The target is the colanic acid biosynthesis acyltransferase from Bacteroidales.

Target sequence: MSIKHFFEVYYPKRMWRKLWLGLAGFPMLPQHRAKLLKMGGVNIRGRVLIYGGVGVDTVAPDKIFIGNNVAITAGTKILTHYLDPSVKGRMFRIGEVHIEDDVFIGVNVCICNSVKIGKGAIVGAGSVVTKDIPPYQVWAGNPARYIKDREH

Starting binder sequence: SDSYFNFTPEFVDASADALIKEFPDPKELRDILYLMLNNSKQSGDPKIVKDLQDAIEVVEKKQQ

A model of the two together, with the target as the first chain:
Amino acid sequence: MSIKHFFEVYYPKRMWRKLWLGLAGFPMLPQHRAKLLKMGGVNIRGRVLIYGGVGVDTVAPDKIFIGNNVAITAGTKILTHYLDPSVKGRMFRIGEVHIEDDVFIGVNVCICNSVKIGKGAIVGAGSVVTKDIPPYQVWAGNPARYIKDREH
Amino acid sequence: SDSYFNFTPEFVDASADALIKEFPDPKELRDILYLMLNNSKQSGDPKIVKDLQDAIEVVEKKQQ
Repeated sequence: MSIKHFFEVYYPKRMWRKLWLGLAGFPMLPQHRAKLLKMGGVNIRGRVLIYGGVGVDTVAPDKIFIGNNVAITAGTKILTHYLDPSVKGRMFRIGEVHIEDDVFIGVNVCICNSVKIGKGAIVGAGSVVTKDIPPYQVWAGNPARYIKDREH
Repeated sequence: SDSYFNFTPEFVDASADALIKEFPDPKELRDILYLMLNNSKQSGDPKIVKDLQDAIEVVEKKQQ
């Protein structure tokens, strides 16, 4: 077994994920940040723009799924592990976040539950997303709620 | 804050290959890496600066 094969097979993927996720925190163009997040384990299909200050959960980045032509703007946080207040102590639930094609997410949004944000949806700045968002709808607020259908 | 993550030459070499694969335009990759380096020089952490300089050297040799 070659040394190269050993590191390709047995070197912890979490170390490489932490490197790429950490480098994505530097100032850079949003398309470059998206590539680094993909290298860090985030499932990204196609062209994605990830602006500065966007944070992804380092516990389970592979539970985040982002479609094509998505923009996630500055300061937005995406969580994949959640405290369960119904259980005594600090117990965490891990969940998936799905952001479908053509979604736009405004600045300083918090995605703090396992949700699917449907194709073409718009999430208003400063919103807290706790529920699935249907396709081609505009949602905003804390918690985010339906505002109107998207014109398209 | 985690000195356990000292990078071996093999890890740096594999990381450079991954970067070149995801950023195949050499000018684009160079711009990203030098932006990171310049930002790290402003923060003043000499270990990060050294690690980035070493990584840039490996990437540039692979792109010759």

All structures are computed models, and the binding outcomes drawn from them are predictions, not measurements.

## Step 1: positions 4, 35 and 39

The swaps Y4E, L35Q and N39M are together predicted to be deleterious, so the starting design is kept. In its second helix, Leu35 rests on target Pro27, and Asn39 on target Phe26 and Pro27. Binder Tyr4, in a loop, has no stable partner. Polar glutamine may suit the proline ring less well than leucine, but the variant cannot be placed reliably and no swap is isolated.

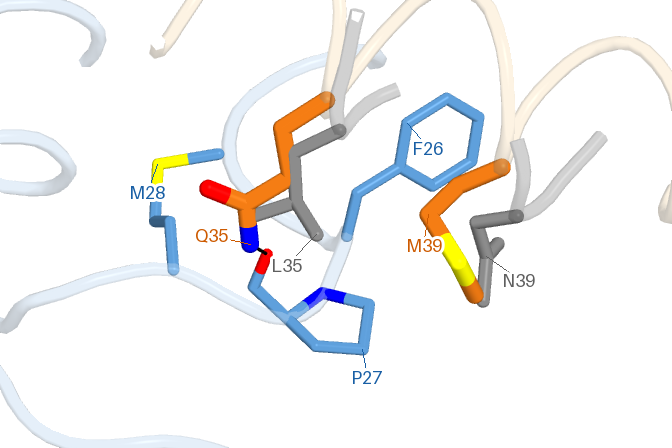
N39M and L35Q beside target Phe26, Pro27 and Met28, with old side chains gray, new ones orange and target residues blue. Throughout, dashed lines are the polar contacts of just the one model drawn; the description keeps to bonds found in a majority of the models.

## Step 2: positions 10 and 14

With E10A and A14G, computed binding goes down. In the starting binder's first helix, Glu10 grazes target Phe7 and Ala14 lies against target Trp16. Glycine removes the contacting methyl group and tends to loosen helices, which could contribute, although the variant's binding geometry is uncertain.

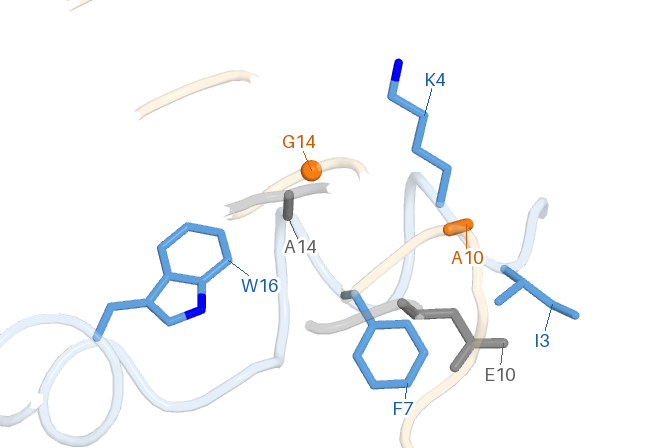
A14G and E10A laid onto the earlier pose, near target Phe7 and Trp16.

## Step 3: position 10

E10L alone is inferior to the starting design by the score. Binder Glu10 only brushes target Phe7, and the leucine variant has no dependable placement, so contacts do not explain the loss. A polar side chain may be preferable at this edge of the interface.

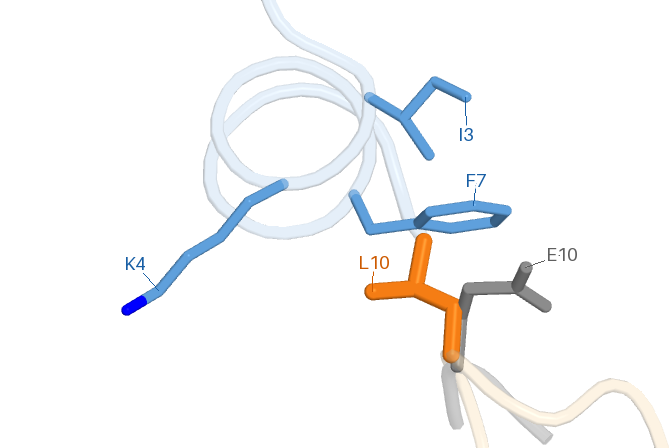
E10L superimposed on the earlier pose, with target Ile3, Lys4 and Phe7.

## Step 4: positions 4 and 39

The calculation disfavors Y4V with N39M. Methionine again replaces the binder amide that meets target Phe26 and Pro27, and its own contacts cannot be established. Both Met39 variants also lose binder Tyr4, so either position could be responsible.

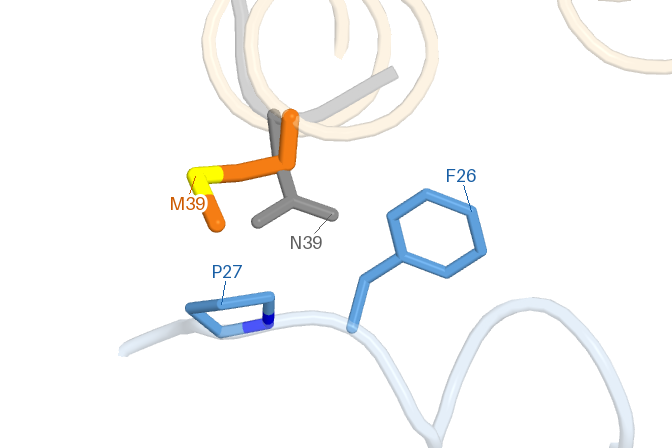
N39M next to target Phe26 and Pro27.

## Step 5: positions 10, 23 and 40

A variant carrying E10D, F23Y and S40L is predicted to bind more weakly than the starting design. Binder Phe23, in the loop after the first helix, nestles against target His32, Lys35 and Leu36, whereas binder Glu10 and Ser40 merely skim target Phe7 and Phe26, respectively. Tyrosine's hydroxyl may be hard to accommodate there, but with three swaps and no trustworthy complex this is conjecture.

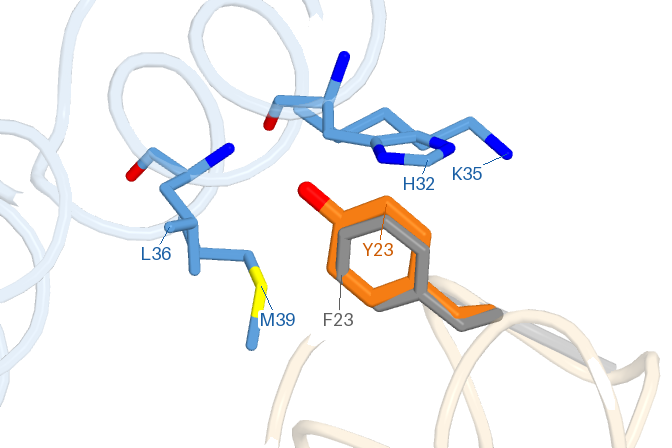
F23Y overlaid on the earlier pose, among target His32, Lys35, Leu36 and Met39.

## Step 6: position 28

The single swap E28S lowers computed binding. Glu28, in the binder's second helix, lies against target His32 and forms a hydrogen bond with it. Serine is probably too short to maintain that contact, though the model leaves the variant's position unresolved.

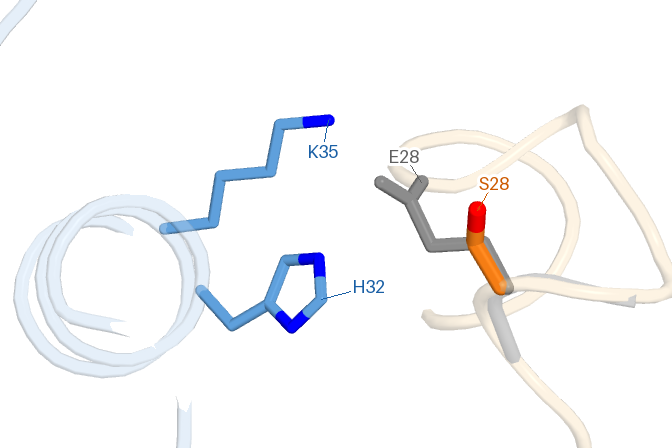
E28S placed on the earlier pose, near target His32 and Lys35.

## Step 7: positions 11, 28 and 52

Combining F11Y, E28D and L52F is predicted to be deleterious. Phe11, in the binder's first helix, is surrounded by target Tyr11, Met15, Trp16 and Leu19, while binder Leu52 in the third helix makes no lasting contact. No reliable arrangement emerges for the variant. Plausible costs are a hydroxyl in a largely nonpolar cluster and a shorter reach from binder position 28 to target His32.

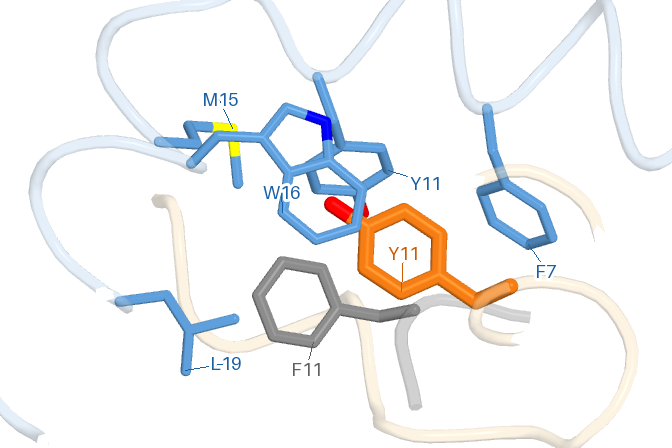
F11Y amid target Phe7, Tyr11, Met15, Trp16 and Leu19.

## Step 8: positions 18 and 28

A18S with E28D is inferior by the score. Serine adds polarity where binder Ala18, in the first helix, meets target Trp20, and aspartate shortens the side chain facing target His32. The new contacts are uncertain, but every variant that shortens binder Glu28 has fared worse, suggesting that length matters.

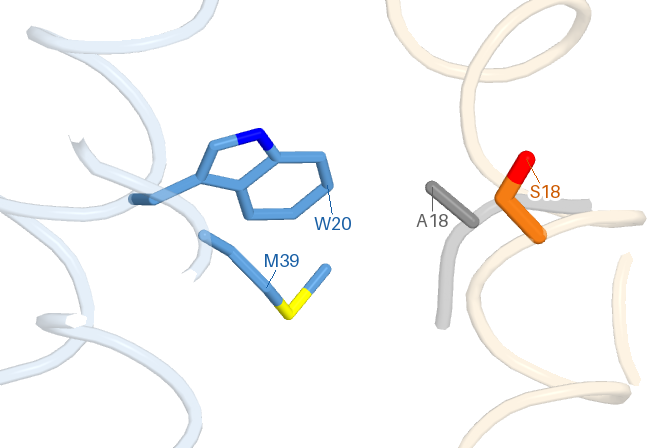
A18S mapped onto the earlier pose, beside target Trp20 and Met39.

## Step 9: positions 18 and 32

Computed binding falls with A18L and I32K. Binder Ala18 originally touches target Trp20, and binder Ile32 in the second helix leans on target His32. Exchanging that branched hydrocarbon for a flexible, charged lysine may spoil the packing, but the variant is not convincingly positioned and the two effects cannot be separated.

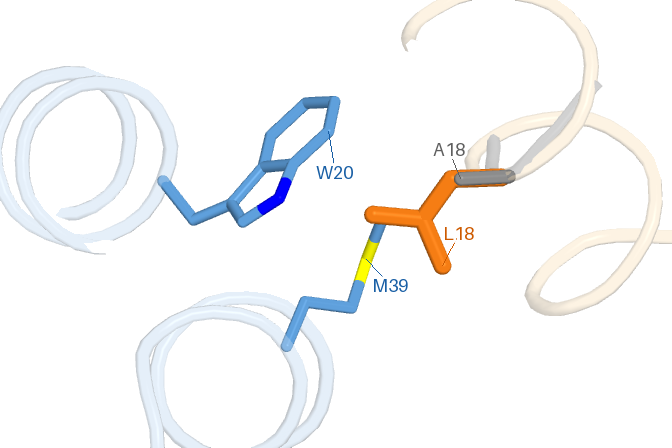
A18L laid onto the earlier pose, facing target Trp20 and Met39.

## Step 10: positions 4 and 10

Y4F and E10I are jointly disfavored, and the starting design remains the best design so far. One swap removes a hydroxyl from a binder residue without a steady partner, and the other puts a hydrophobic group near target Phe7. Although the new interface is undefined, the result echoes E10L and fits a preference for glutamate at binder position 10.

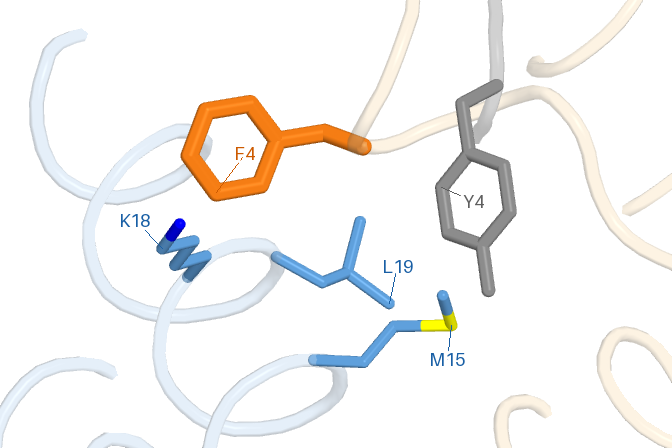
Y4F superimposed on the earlier pose, with target Met15, Lys18 and Leu19.

## Step 11: positions 4 and 36

With Y4E and M36L, the binder is predicted to bind far more tightly, and both swaps are carried forward. Binder position 4 has no stable contact before or after. In the second helix, binder Met36 lies against target Leu23 and Phe26, whereas the new leucine meets target Leu23 and Leu36.

The binder also shifts. Its Asp2 gains a hydrogen bond to target Tyr11 and contact with target Met15, and its Phe5 reaches target Pro12. Meanwhile binder Phe11 leaves target Met15 and Leu19, and binder Ala14 leaves target Trp16. Leucine, branched and less flexible than methionine, may seat better between the target's leucines. That makes M36L the likelier cause, although it is not tested alone.

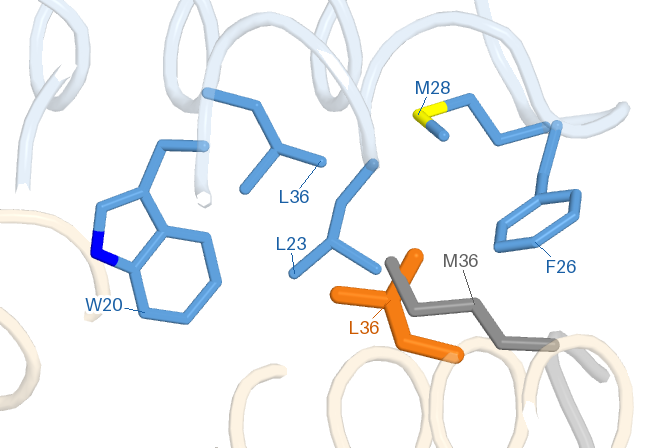
M36L among target Trp20, Leu23, Phe26, Met28 and Leu36.

## Step 12: positions 43, 45 and 57

Adding S43R, D45L and E57K is predicted to be beneficial and gives the new best design so far. At the end of the binder's second helix, Ser43 hardly reaches target Phe26, but Arg43 lies against it. Binder Leu45 brushes the same ring, which the loop aspartate did not engage, and position 57 in the third helix stays out of steady contact.

Elsewhere, binder Phe5 trades target Tyr11 for target Lys18 and Leu19, binder Phe7 gains target Leu19, and binder Asp2 loses its recent contacts. Better coverage of target Phe26 by the long arginine side chain may help, but the gain belongs to the swaps as a group.

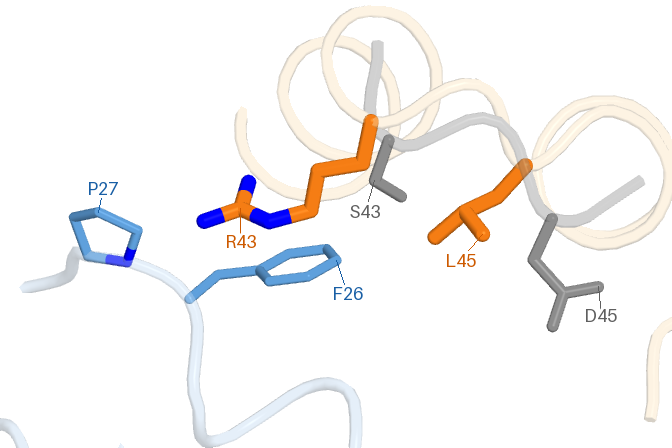
S43R and D45L beside target Phe26 and Pro27.

## Step 13: position 51

D51F raises computed binding and is retained. Asp51, in the binder's third helix, has no persistent partner, whereas phenylalanine reaches target Leu19 and Trp20. Binder Phe11 and Ile48 also come into contact with target Leu19. This single swap accounts for the gain, probably because an aromatic ring covers nonpolar surface where a carboxylate would be costly to bury.

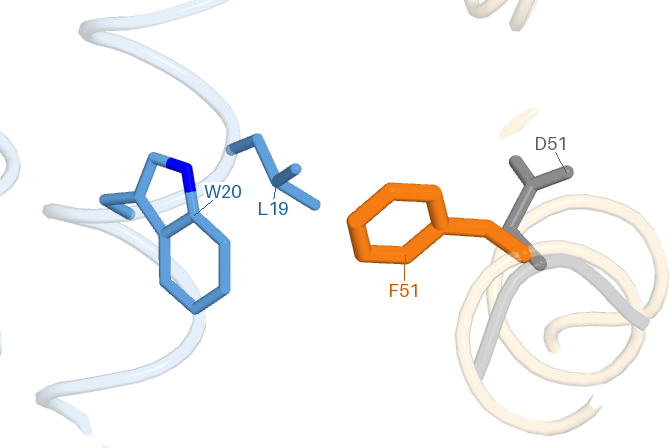
D51F with target Leu19 and Trp20.

## Step 14: positions 28, 36 and 39

E28Q, L36V and N39F are together predicted to be neutral and are not adopted. Binder Gln28 still touches target His32 but lacks the hydrogen bond. Binder Leu36 by now contacts target Leu23, Phe26 and Leu36, of which the smaller valine keeps only Phe26. Binder Phe39 adds target Pro27 to the existing contact with target Phe26. Gains and losses may cancel, or each may be small.

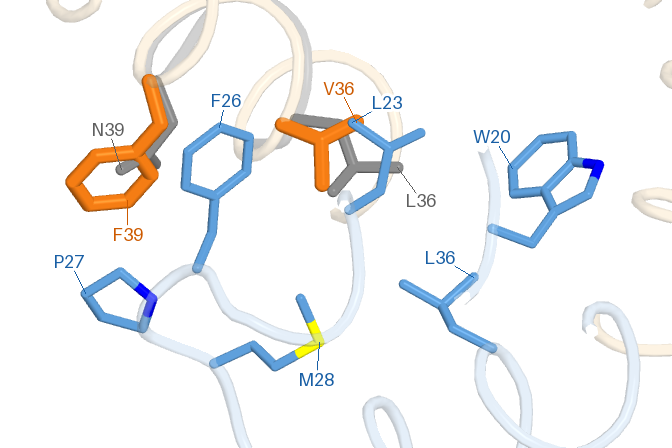
L36V and N39F near target Leu23, Phe26, Pro27 and Leu36.

## Step 15: positions 32, 48 and 52

Computed binding is about the same after I32L, I48F and L52F, so the best design so far stands. Binder Ile32 contacts target Met28 and His32, while leucine only grazes the histidine. Binder Phe48 keeps the contact with target Leu19, and both new rings reach target Leu23.

However, binder Leu36 loses target Leu23, so the rings may simply replace existing packing. Binder Ser15 and Leu35 also part from target Trp16 and Met28, respectively, while binder Glu4 gains a backbone hydrogen bond with target Tyr11.

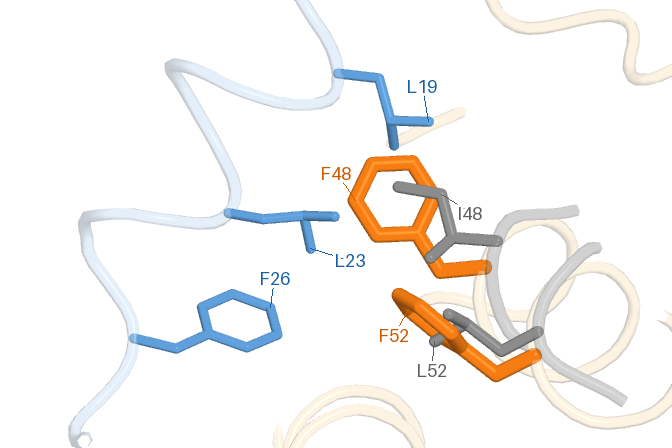
I48F and L52F alongside target Leu19, Leu23 and Phe26.

## Step 16: position 35

L35A is neither favored nor disfavored by the calculation and is not kept. Binder Leu35 rests on target Met28, a contact that both this position and binder Ile32 lose in the variant. Binder Glu4 again gains a backbone hydrogen bond with target Tyr11. Covering target Met28 thus appears dispensable here, unless that bond compensates.

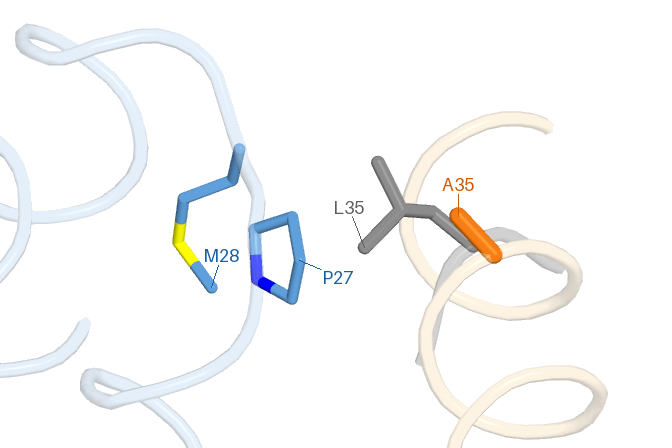
L35A next to target Pro27 and Met28.

## Step 17: positions 18 and 19

The pair A18L and L19A is roughly equal to the best design so far by the score and is set aside. Binder Leu18 keeps the alanine's contact with target Trp16 and adds target Met39. Trimming binder Leu19 gives up target Trp20 and leaves only a glancing touch on target Met39, and binder Ser15 loses target Trp16. Moving the bulk to the adjacent helix position may preserve enough hydrophobic coverage to offset these losses.

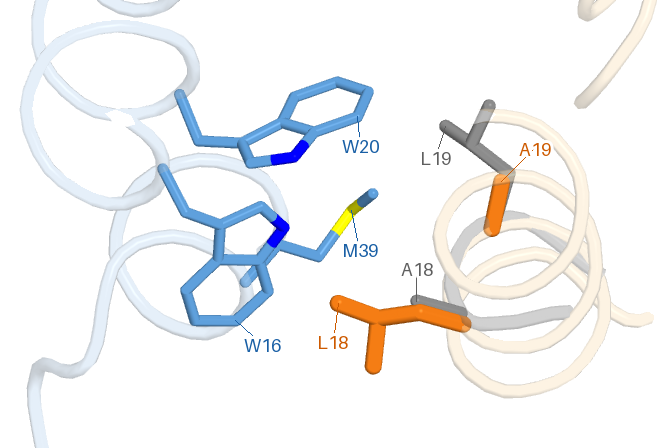
A18L and L19A with target Trp16, Trp20 and Met39.

## Step 18: positions 14 and 51

A14L with F51Y is predicted to be neutral, and neither is carried forward. Binder Ala14 sits against target Phe7, whereas the larger leucine only skims target Trp16. Binder Tyr51 meets target Leu19 and Trp20 as phenylalanine does, and binder Glu22 gains packing against target Lys35. The shared aromatic ring seems to be the useful feature at position 51.

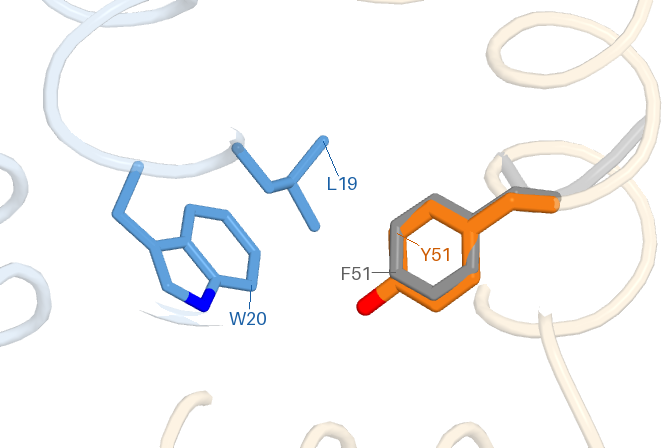
F51Y beside target Leu19 and Trp20.

## The resulting design and the target's preferences

The best design overall comes from step 13. It carries Y4E, M36L, S43R, D45L, D51F and E57K, has a confidently modeled interface, and is predicted to bind far more tightly than the start.

Final binder sequence: SDSEFNFTPEFVDASADALIKEFPDPKELRDILYLLLNNSKQRGLPKIVKFLQDAIKVVEKKQQ

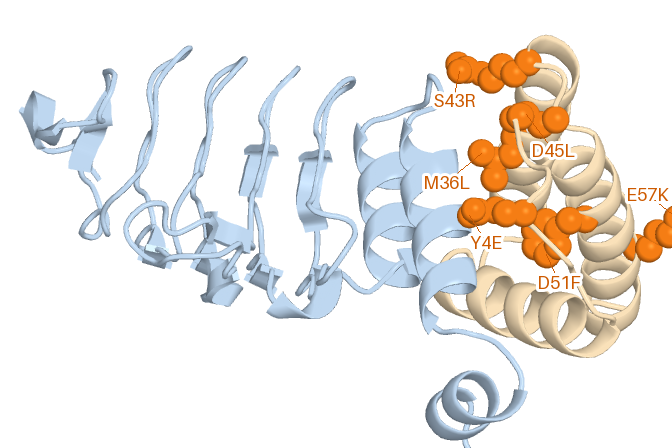
The whole final complex, with the target pale blue, the binder pale orange and side chains that differ from the start as orange spheres.

The predictions favor broad hydrophobic coverage of the target's helices and its Phe26 loop. The clearest evidence supports an aromatic ring at binder position 51, against target Leu19 and Trp20. The largest gain accompanies leucine at binder position 36, which finally meets target Leu23, Phe26 and Leu36. A long side chain at binder position 43, over target Phe26, belongs to another favored combination.

In the model, nonpolar residues present from the start carry much of the remaining interface. Binder Phe5 and Phe11 cover the region around target Met15 and Leu19, binder Leu19 meets target Trp20 and Met39, and binder Phe23 sits against target His32, Lys35 and Leu36. Among the polar contacts, binder Glu4 and Glu22 form salt bridges with target Lys18 and Lys38, respectively. Binder position 28 appears to need enough length to reach target His32, perhaps more than it needs the hydrogen bond.

In the starting design, the predictions disfavor shortening binder Glu28 or replacing binder Glu10 with leucine. Tyrosine at binder position 11 or 23, glycine at 14, lysine at 32 and methionine at 39 also merit caution, although they are disfavored only in combinations. Once the main nonpolar patches are covered, the tested combinations that add or move bulk bring no further computed benefit.